# Designing a minibinder for an Araneidae PUB domain

The target is a PUB domain-containing protein from Araneidae, possibly just one domain of it.

Target sequence: MLDKQSLCRYMGDLISGNDSKVSRTAIETLLTIHRNILYNEKDVHFRAINPDNPNFNEKVWSVVPARMFMKKCGWVPAHNRIFFNSDEALVDIIEILLQYR

Starting minibinder: MEDLEEVKKRKEKMEELLAKIKKEGVTDEEKEKLFEEYKDVIEKQIKVNMKYWGRDPGFLLKILKEGSLEDKETLLRVLIQYSKMMIREVEAAQ

Here is the predicted structure of the unmutated complex.
Amino acid sequence: MLDKQSLCRYMGDLISGNDSKVSRTAIETLLTIHRNILYNEKDVHFRAINPDNPNFNEKVWSVVPARMFMKKCGWVPAHNRIFFNSDEALVDIIEILLQYR
Amino acid sequence: MEDLEEVKKRKEKMEELLAKIKKEGVTDEEKEKLFEEYKDVIEKQIKVNMKYWGRDPGFLLKILKEGSLEDKETLLRVLIQYSKMMIREVEAAQ
């Protein structure tokens, strides 16, 4: 079951603990990631991310509250990537991201 | 009174809207007109879903009223999924 209270707390930490440009970029990137999954349900490519990708790492993974948000959303490591398969949680995640953007 | 059949009808109308805005060649102006045409259906289903899930509808209503086209499409897709989840839960409880 998705822990919405923790997700909202991480969004609050992200916003309060970072420059607005950093927090806005992270939230928009998180929203894009999850929108892509919602819009492309059958394409598993969108459910896998290499956290060492420079663009993703800079915008999301290196920003602690944003990384914790993704982990709490259900992104789990396997090999050298992270994967998302919690479809029942997806719409709640997107709504939360929209609220904090 | 929450009528399951009315929820199904509104979900179908919203799926109809989604298919229309996804067609190639549809302009942003045409999409805005389509969202306005379906506004009452979407607004009603926002209220129904948020009541069912125990949440305030105000934020989603604001997206419908003032949001960008990108946000309105996201709202539409999210709302269709919430409606499917609600229908599945209600039917399973019967």

All structures and binding effects described here are computed, and none has been measured.

## Around the target's Tyr39 and Leu98

The first candidate has glutamate in place of binder Asp71 and phenylalanine in place of Arg77, both in the fourth helix. Predicted affinity decreases sharply against the starting design, our reference. Asp71 forms salt bridges with target Arg35 and Arg101, whereas the longer glutamate keeps only the second. Phenylalanine lies against target Leu38 and Tyr39 as arginine does, but binder Glu73 loses contact with Tyr39. Either substitution could be responsible.

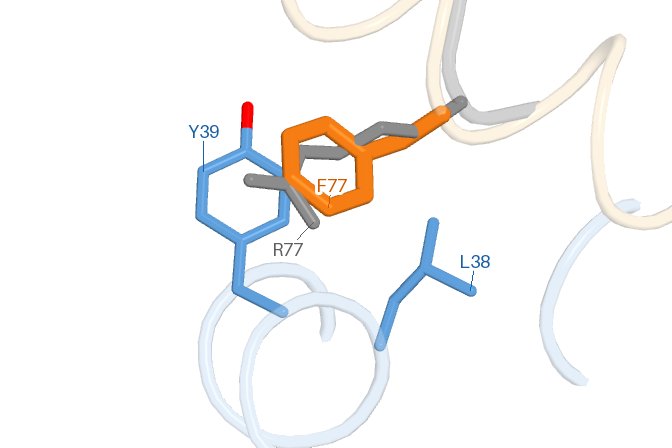
Phenylalanine (orange) in place of binder Arg77 (gray), with target Leu38 and Tyr39 (blue). Throughout, dashed lines are the polar contacts of just the one model drawn; a bond that most other predictions lack is treated as absent in the text.

Next come tyrosine in place of Phe59, phenylalanine in place of Arg77 and asparagine in place of Met85. This candidate is far inferior by the score. In the reference, third-helix Phe59 rests on target Leu98 and Gln99, while Met85 grazes target Glu88 and Val91. The candidate has no reliable modelled placement, so its contacts cannot be compared.

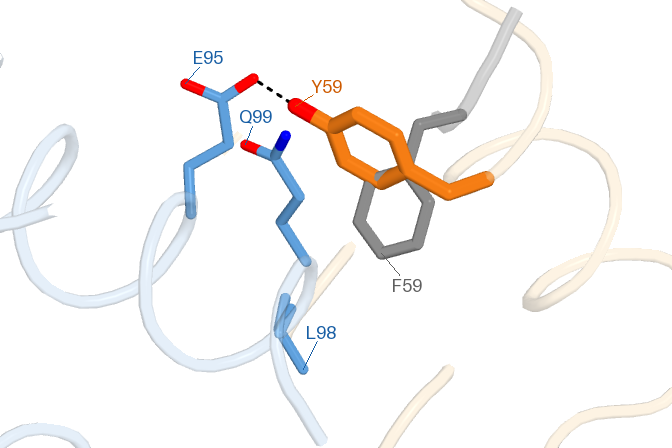
Tyrosine in place of binder Phe59, near target Glu95, Leu98 and Gln99.

With histidine in place of Phe59, aspartate in place of Leu60 and asparagine in place of Asp71, predicted affinity decreases greatly. The binding arrangement is again uncertain. Aspartate might repel target Glu95, which Leu60 touches, and neutral asparagine cannot reproduce Asp71's salt bridges.

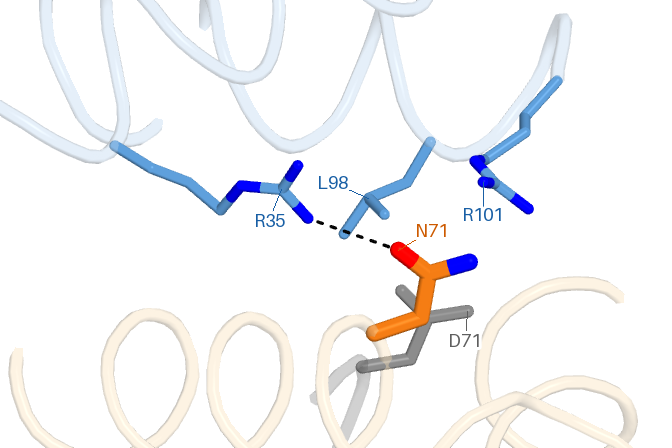
Asparagine in place of binder Asp71, near target Arg35, Leu98 and Arg101.

Methionine in place of Ile63, with glutamine in place of both Arg77 and Met85, is also much inferior by the score. Ile63 only brushes target Leu98 in the reference. No dependable complex emerges, leaving the cause unresolved.

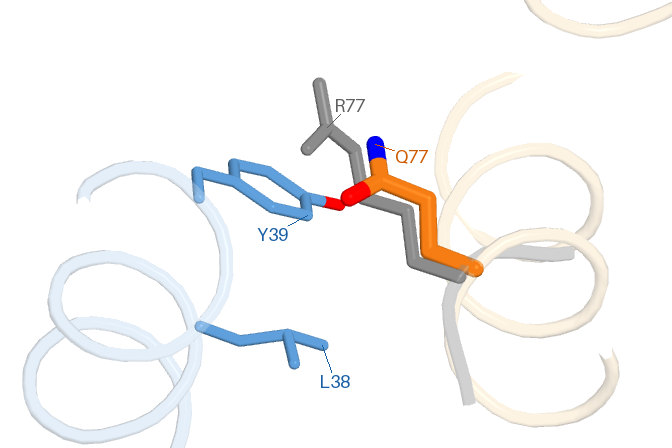
Glutamine in place of binder Arg77, beside target Leu38 and Tyr39.

## The target's Asp92 and Glu95 patch

Another candidate carries tyrosine in place of loop residue Arg55, valine in place of Arg77 and arginine in place of Tyr82. Its predicted affinity decreases steeply. Arg82 turns tyrosine's hydrogen bonds with target Asp92 and Glu95 into salt bridges, but Tyr55 gives up Arg55's bridge to Glu95. Although valine retains position 77's contacts, binder Thr74 loses its hydrogen bonds to target Tyr39, and Asp71 its bridge to target Arg35. These losses may outweigh the gain.

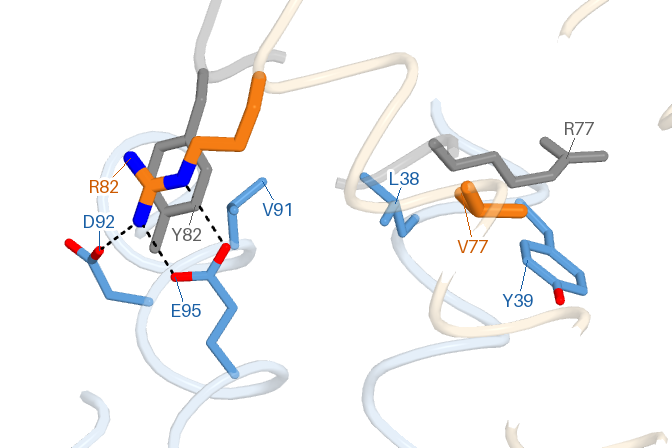
Arginine in place of binder Tyr82 and valine in place of Arg77, with target Leu38, Tyr39, Val91, Asp92 and Glu95.

Valine in place of Arg55 and tryptophan in place of Gln81 make a candidate far inferior by the score. Valine cannot pair with the charge on target Glu95. Tryptophan rests on target Glu88 and Val91 but lacks Gln81's hydrogen bond to target Glu41. The added bulk apparently fails to repay the lost polar contacts.

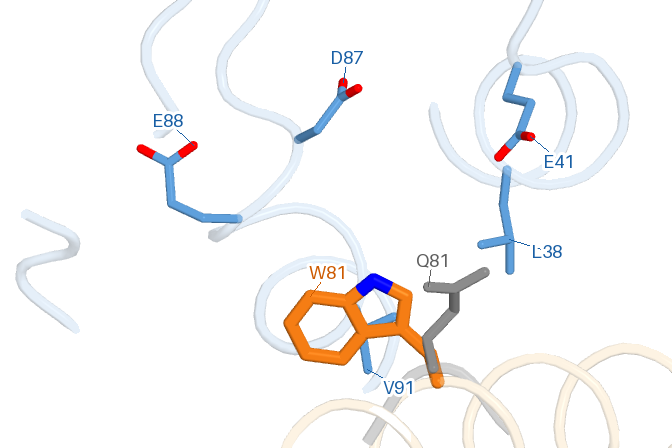
Tryptophan in place of binder Gln81, near target Glu41, Glu88 and Val91.

With lysine in place of Arg55, histidine in place of Phe59 and methionine in place of Arg77, predicted affinity is about unchanged. Lysine preserves the bridge to target Glu95, histidine adds a hydrogen bond to the backbone of target Leu98, and methionine extends its packing to target Arg35. Meanwhile binder Asp71 loses its bridge to Arg35, so gains and losses may cancel. The starting design remains the reference.

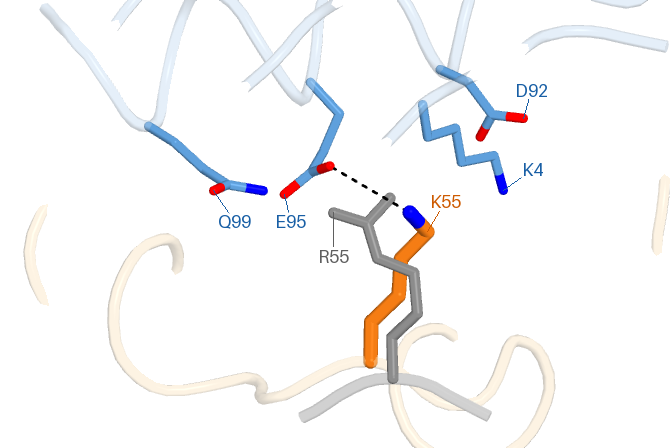
Lysine in place of binder Arg55, near target Lys4, Asp92 and Glu95.

Now consider lysine in place of Arg55 together with arginine in place of Tyr82. This candidate is superior by the score and becomes the reference. Lys55 pairs with target Asp92 instead of Glu95, while Arg82 bridges both and keeps tyrosine's packing on target Val91. Two positive side chains plausibly suit this acidic patch, even with target Lys4 near Lys55. Both substitutions have appeared in other combinations without a gain, so neither earns the credit alone.

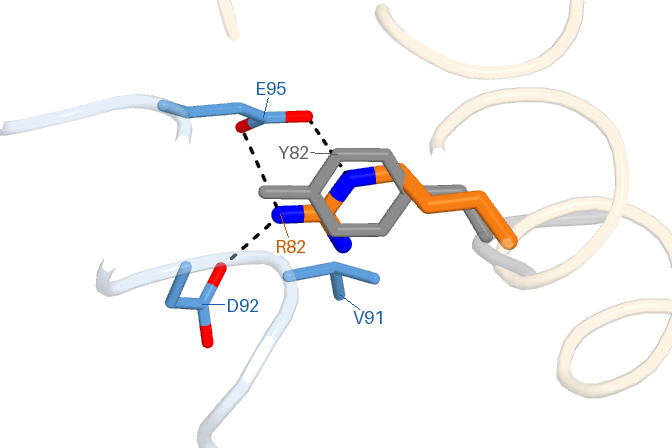
Arginine in place of binder Tyr82, with target Val91, Asp92 and Glu95.

## The edges of the interface

Leucine in place of both Phe59 and Glu70 is combined with arginine in place of Gln81. Predicted affinity increases, and all three substitutions enter the reference. Leu59 keeps phenylalanine's contacts. Leu70 surrenders a salt bridge with target Arg35 but still lies against it, adding packing and a backbone hydrogen bond with target Tyr39. Gln81 by now touches only target Val91, whereas the longer, charged arginine also reaches target Leu38 and forms a salt bridge with Glu41. The changes at 70 and 81 offer likely explanations, though neither is isolated.

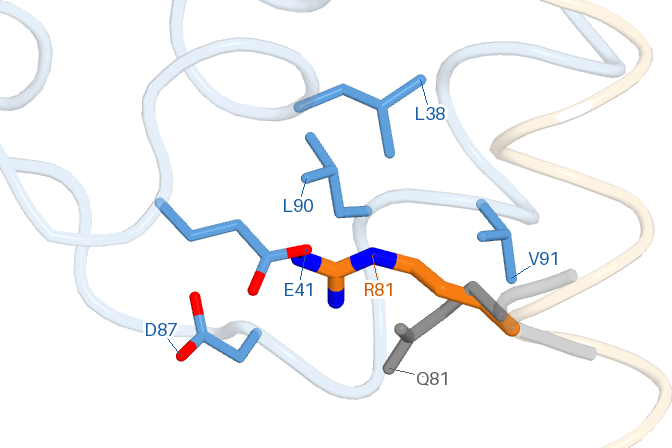
Arginine in place of binder Gln81, with target Leu38, Glu41 and Val91.

A candidate with valine in place of Ile63 and glutamate in place of Leu70 is far inferior by the score. The shorter valine loses isoleucine's packing on target Leu98. Glutamate restores the bridge to target Arg35 but abandons Tyr39, suggesting that this ion pair cannot offset the two losses.

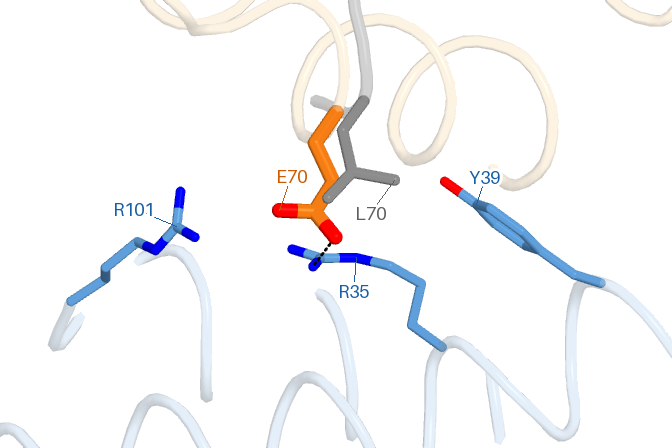
Glutamate in place of binder Leu70, near target Arg35, Tyr39 and Arg101.

Leucine in place of Asn49, in the second helix, increases predicted affinity and is carried into the reference. Neither residue touches the target consistently, so direct contacts do not explain the result. Binder Met85 now settles on target Val91, while Arg81 approaches the like-charged target Arg47. Leucine favors helices more than asparagine does and might act through the binder's own fold.

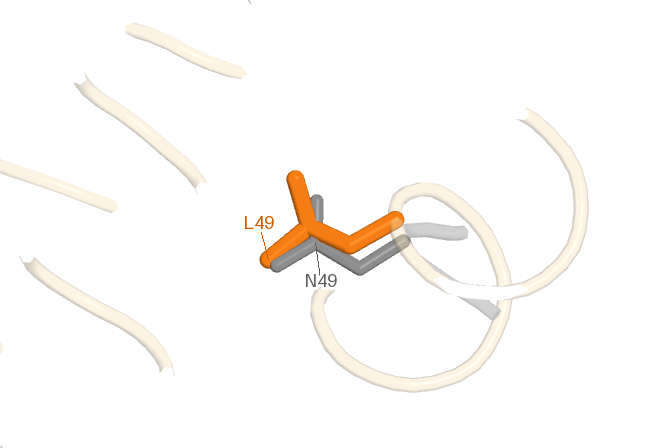
Leucine in place of binder Asn49, with no target residue close enough to draw.

## The binder's loop and its third and fourth helices

With methionine in place of Lys55, serine in place of Leu59 and histidine in place of Arg88, predicted affinity decreases substantially. Methionine forfeits the bridges that lysine now makes to target Asp92 and Glu95, and small serine loses hold of target Leu98 and Gln99. Position 88 has no lasting target contact either way, making the other two substitutions likelier causes.

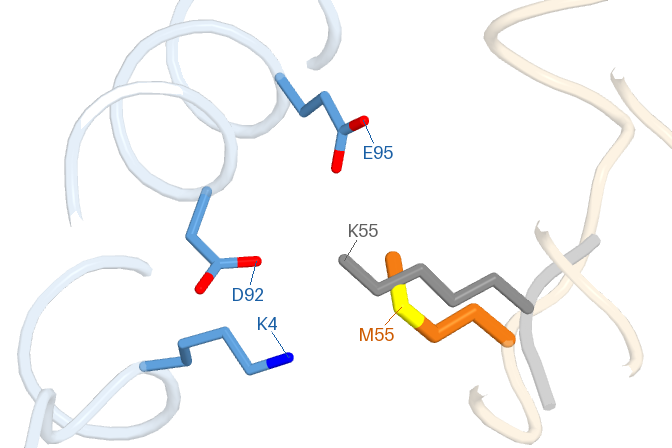
Methionine in place of binder Lys55, near target Lys4, Asp92 and Glu95.

Tyrosine in place of both Leu59 and Thr74, plus tryptophan in place of Asp71, proves greatly inferior by the score. The complex cannot be modelled with confidence. Large rings may crowd the site where Asp71 bridges two target arginines and Thr74 hydrogen-bonds to target Arg35 and Tyr39.

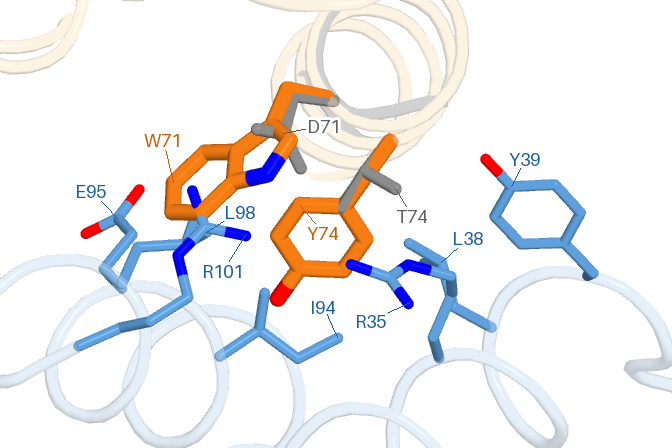
Tyrosine in place of binder Thr74 and tryptophan in place of Asp71, overlaid on the earlier design's pose near target Arg35, Tyr39 and Arg101.

Proline in place of Arg77 and threonine in place of Val78 bring a large decrease in predicted affinity. Both keep their predecessors' contacts, threonine's being with target Val91 and Glu95. However, binder Leu70 loses its hydrogen bond to target Tyr39, and Leu59 slips off target Leu98. Proline may distort the fourth helix, and polar threonine may suit Val91 less well.

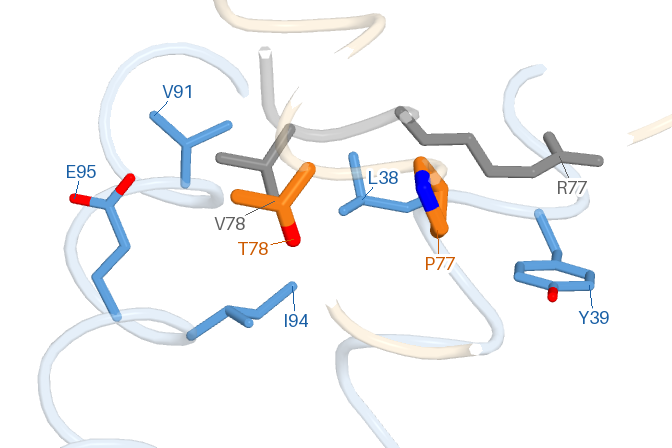
Threonine in place of binder Val78 and proline in place of Arg77, with target Leu38, Tyr39, Val91 and Glu95.

Valine in place of Leu60 is inferior by the score. Leucine only skims target Glu95, and valine makes no persistent contact. So small a difference hardly explains the outcome, but valine's weaker preference for helices could contribute.

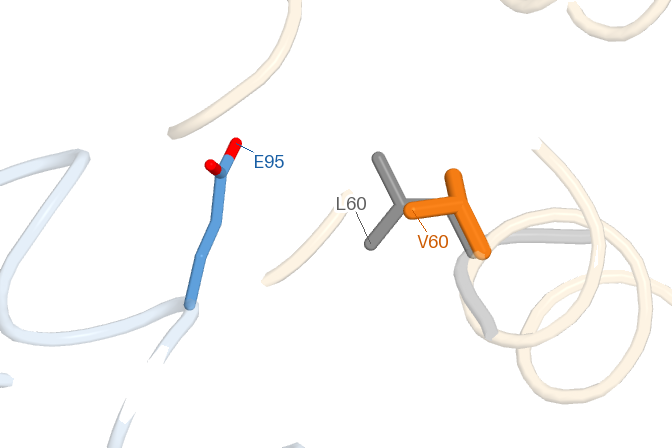
Valine in place of binder Leu60, near target Glu95.

When histidine stands in place of Leu59, predicted affinity decreases sharply. It keeps leucine's packing on target Leu98 and Gln99 and adds hydrogen bonds to their backbones, so the contacts do not account for the drop. Histidine also appears here in the candidate that ties the starting design, so its cost may depend on its neighbors.

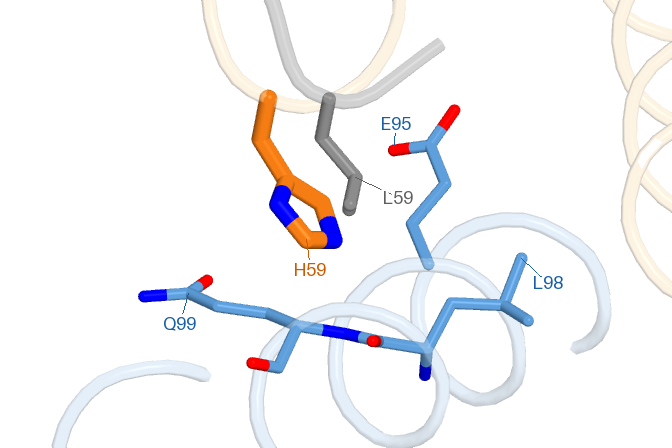
Histidine in place of binder Leu59, with target Glu95, Leu98 and Gln99.

## The resulting complex

The best design carries Leu49, Lys55, Leu59, Leu70, Arg81 and Arg82. It is far superior to the start by the score, and its interface is modelled with confidence.

Final sequence: MEDLEEVKKRKEKMEELLAKIKKEGVTDEEKEKLFEEYKDVIEKQIKVLMKYWGKDPGLLLKILKEGSLLDKETLLRVLIRRSKMMIREVEAAQ

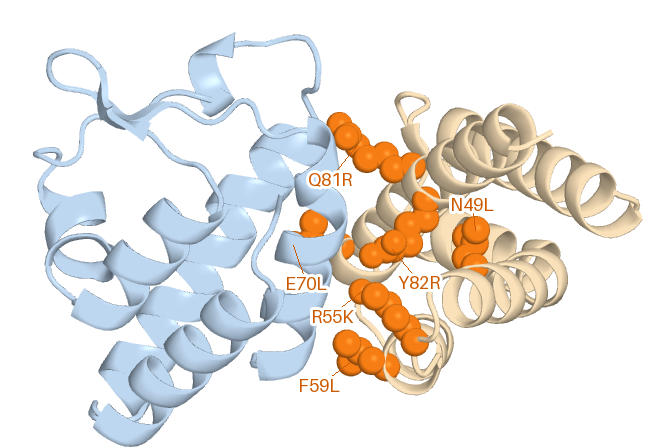
The whole final complex, with the target pale blue, the binder pale orange and the substituted side chains as orange spheres.

## What this target wants

The predictions favor matching charges: binder Lys55 and Arg82 facing target Asp92 and Glu95, Arg81 facing target Glu41, and Asp71 facing target Arg35 and Arg101.

They also favor nonpolar packing, with binder Leu59 and Ile63 on target Leu98, Val78 and Met85 on target Val91, and Leu70 on target Arg35. Target Tyr39 is held by hydrogen bonds from binder Thr74 and the Leu70 backbone, and by packing from Glu73 and Arg77. Leucine is preferred at binder positions 49 and 60 despite little or no direct contact.

The predictions disfavor valine at binder position 60 and, in the final design, histidine at 59. With less certainty, since these were tried only in combinations, they argue against uncharged residues at 55, large rings at 71 and 74, and proline at 77.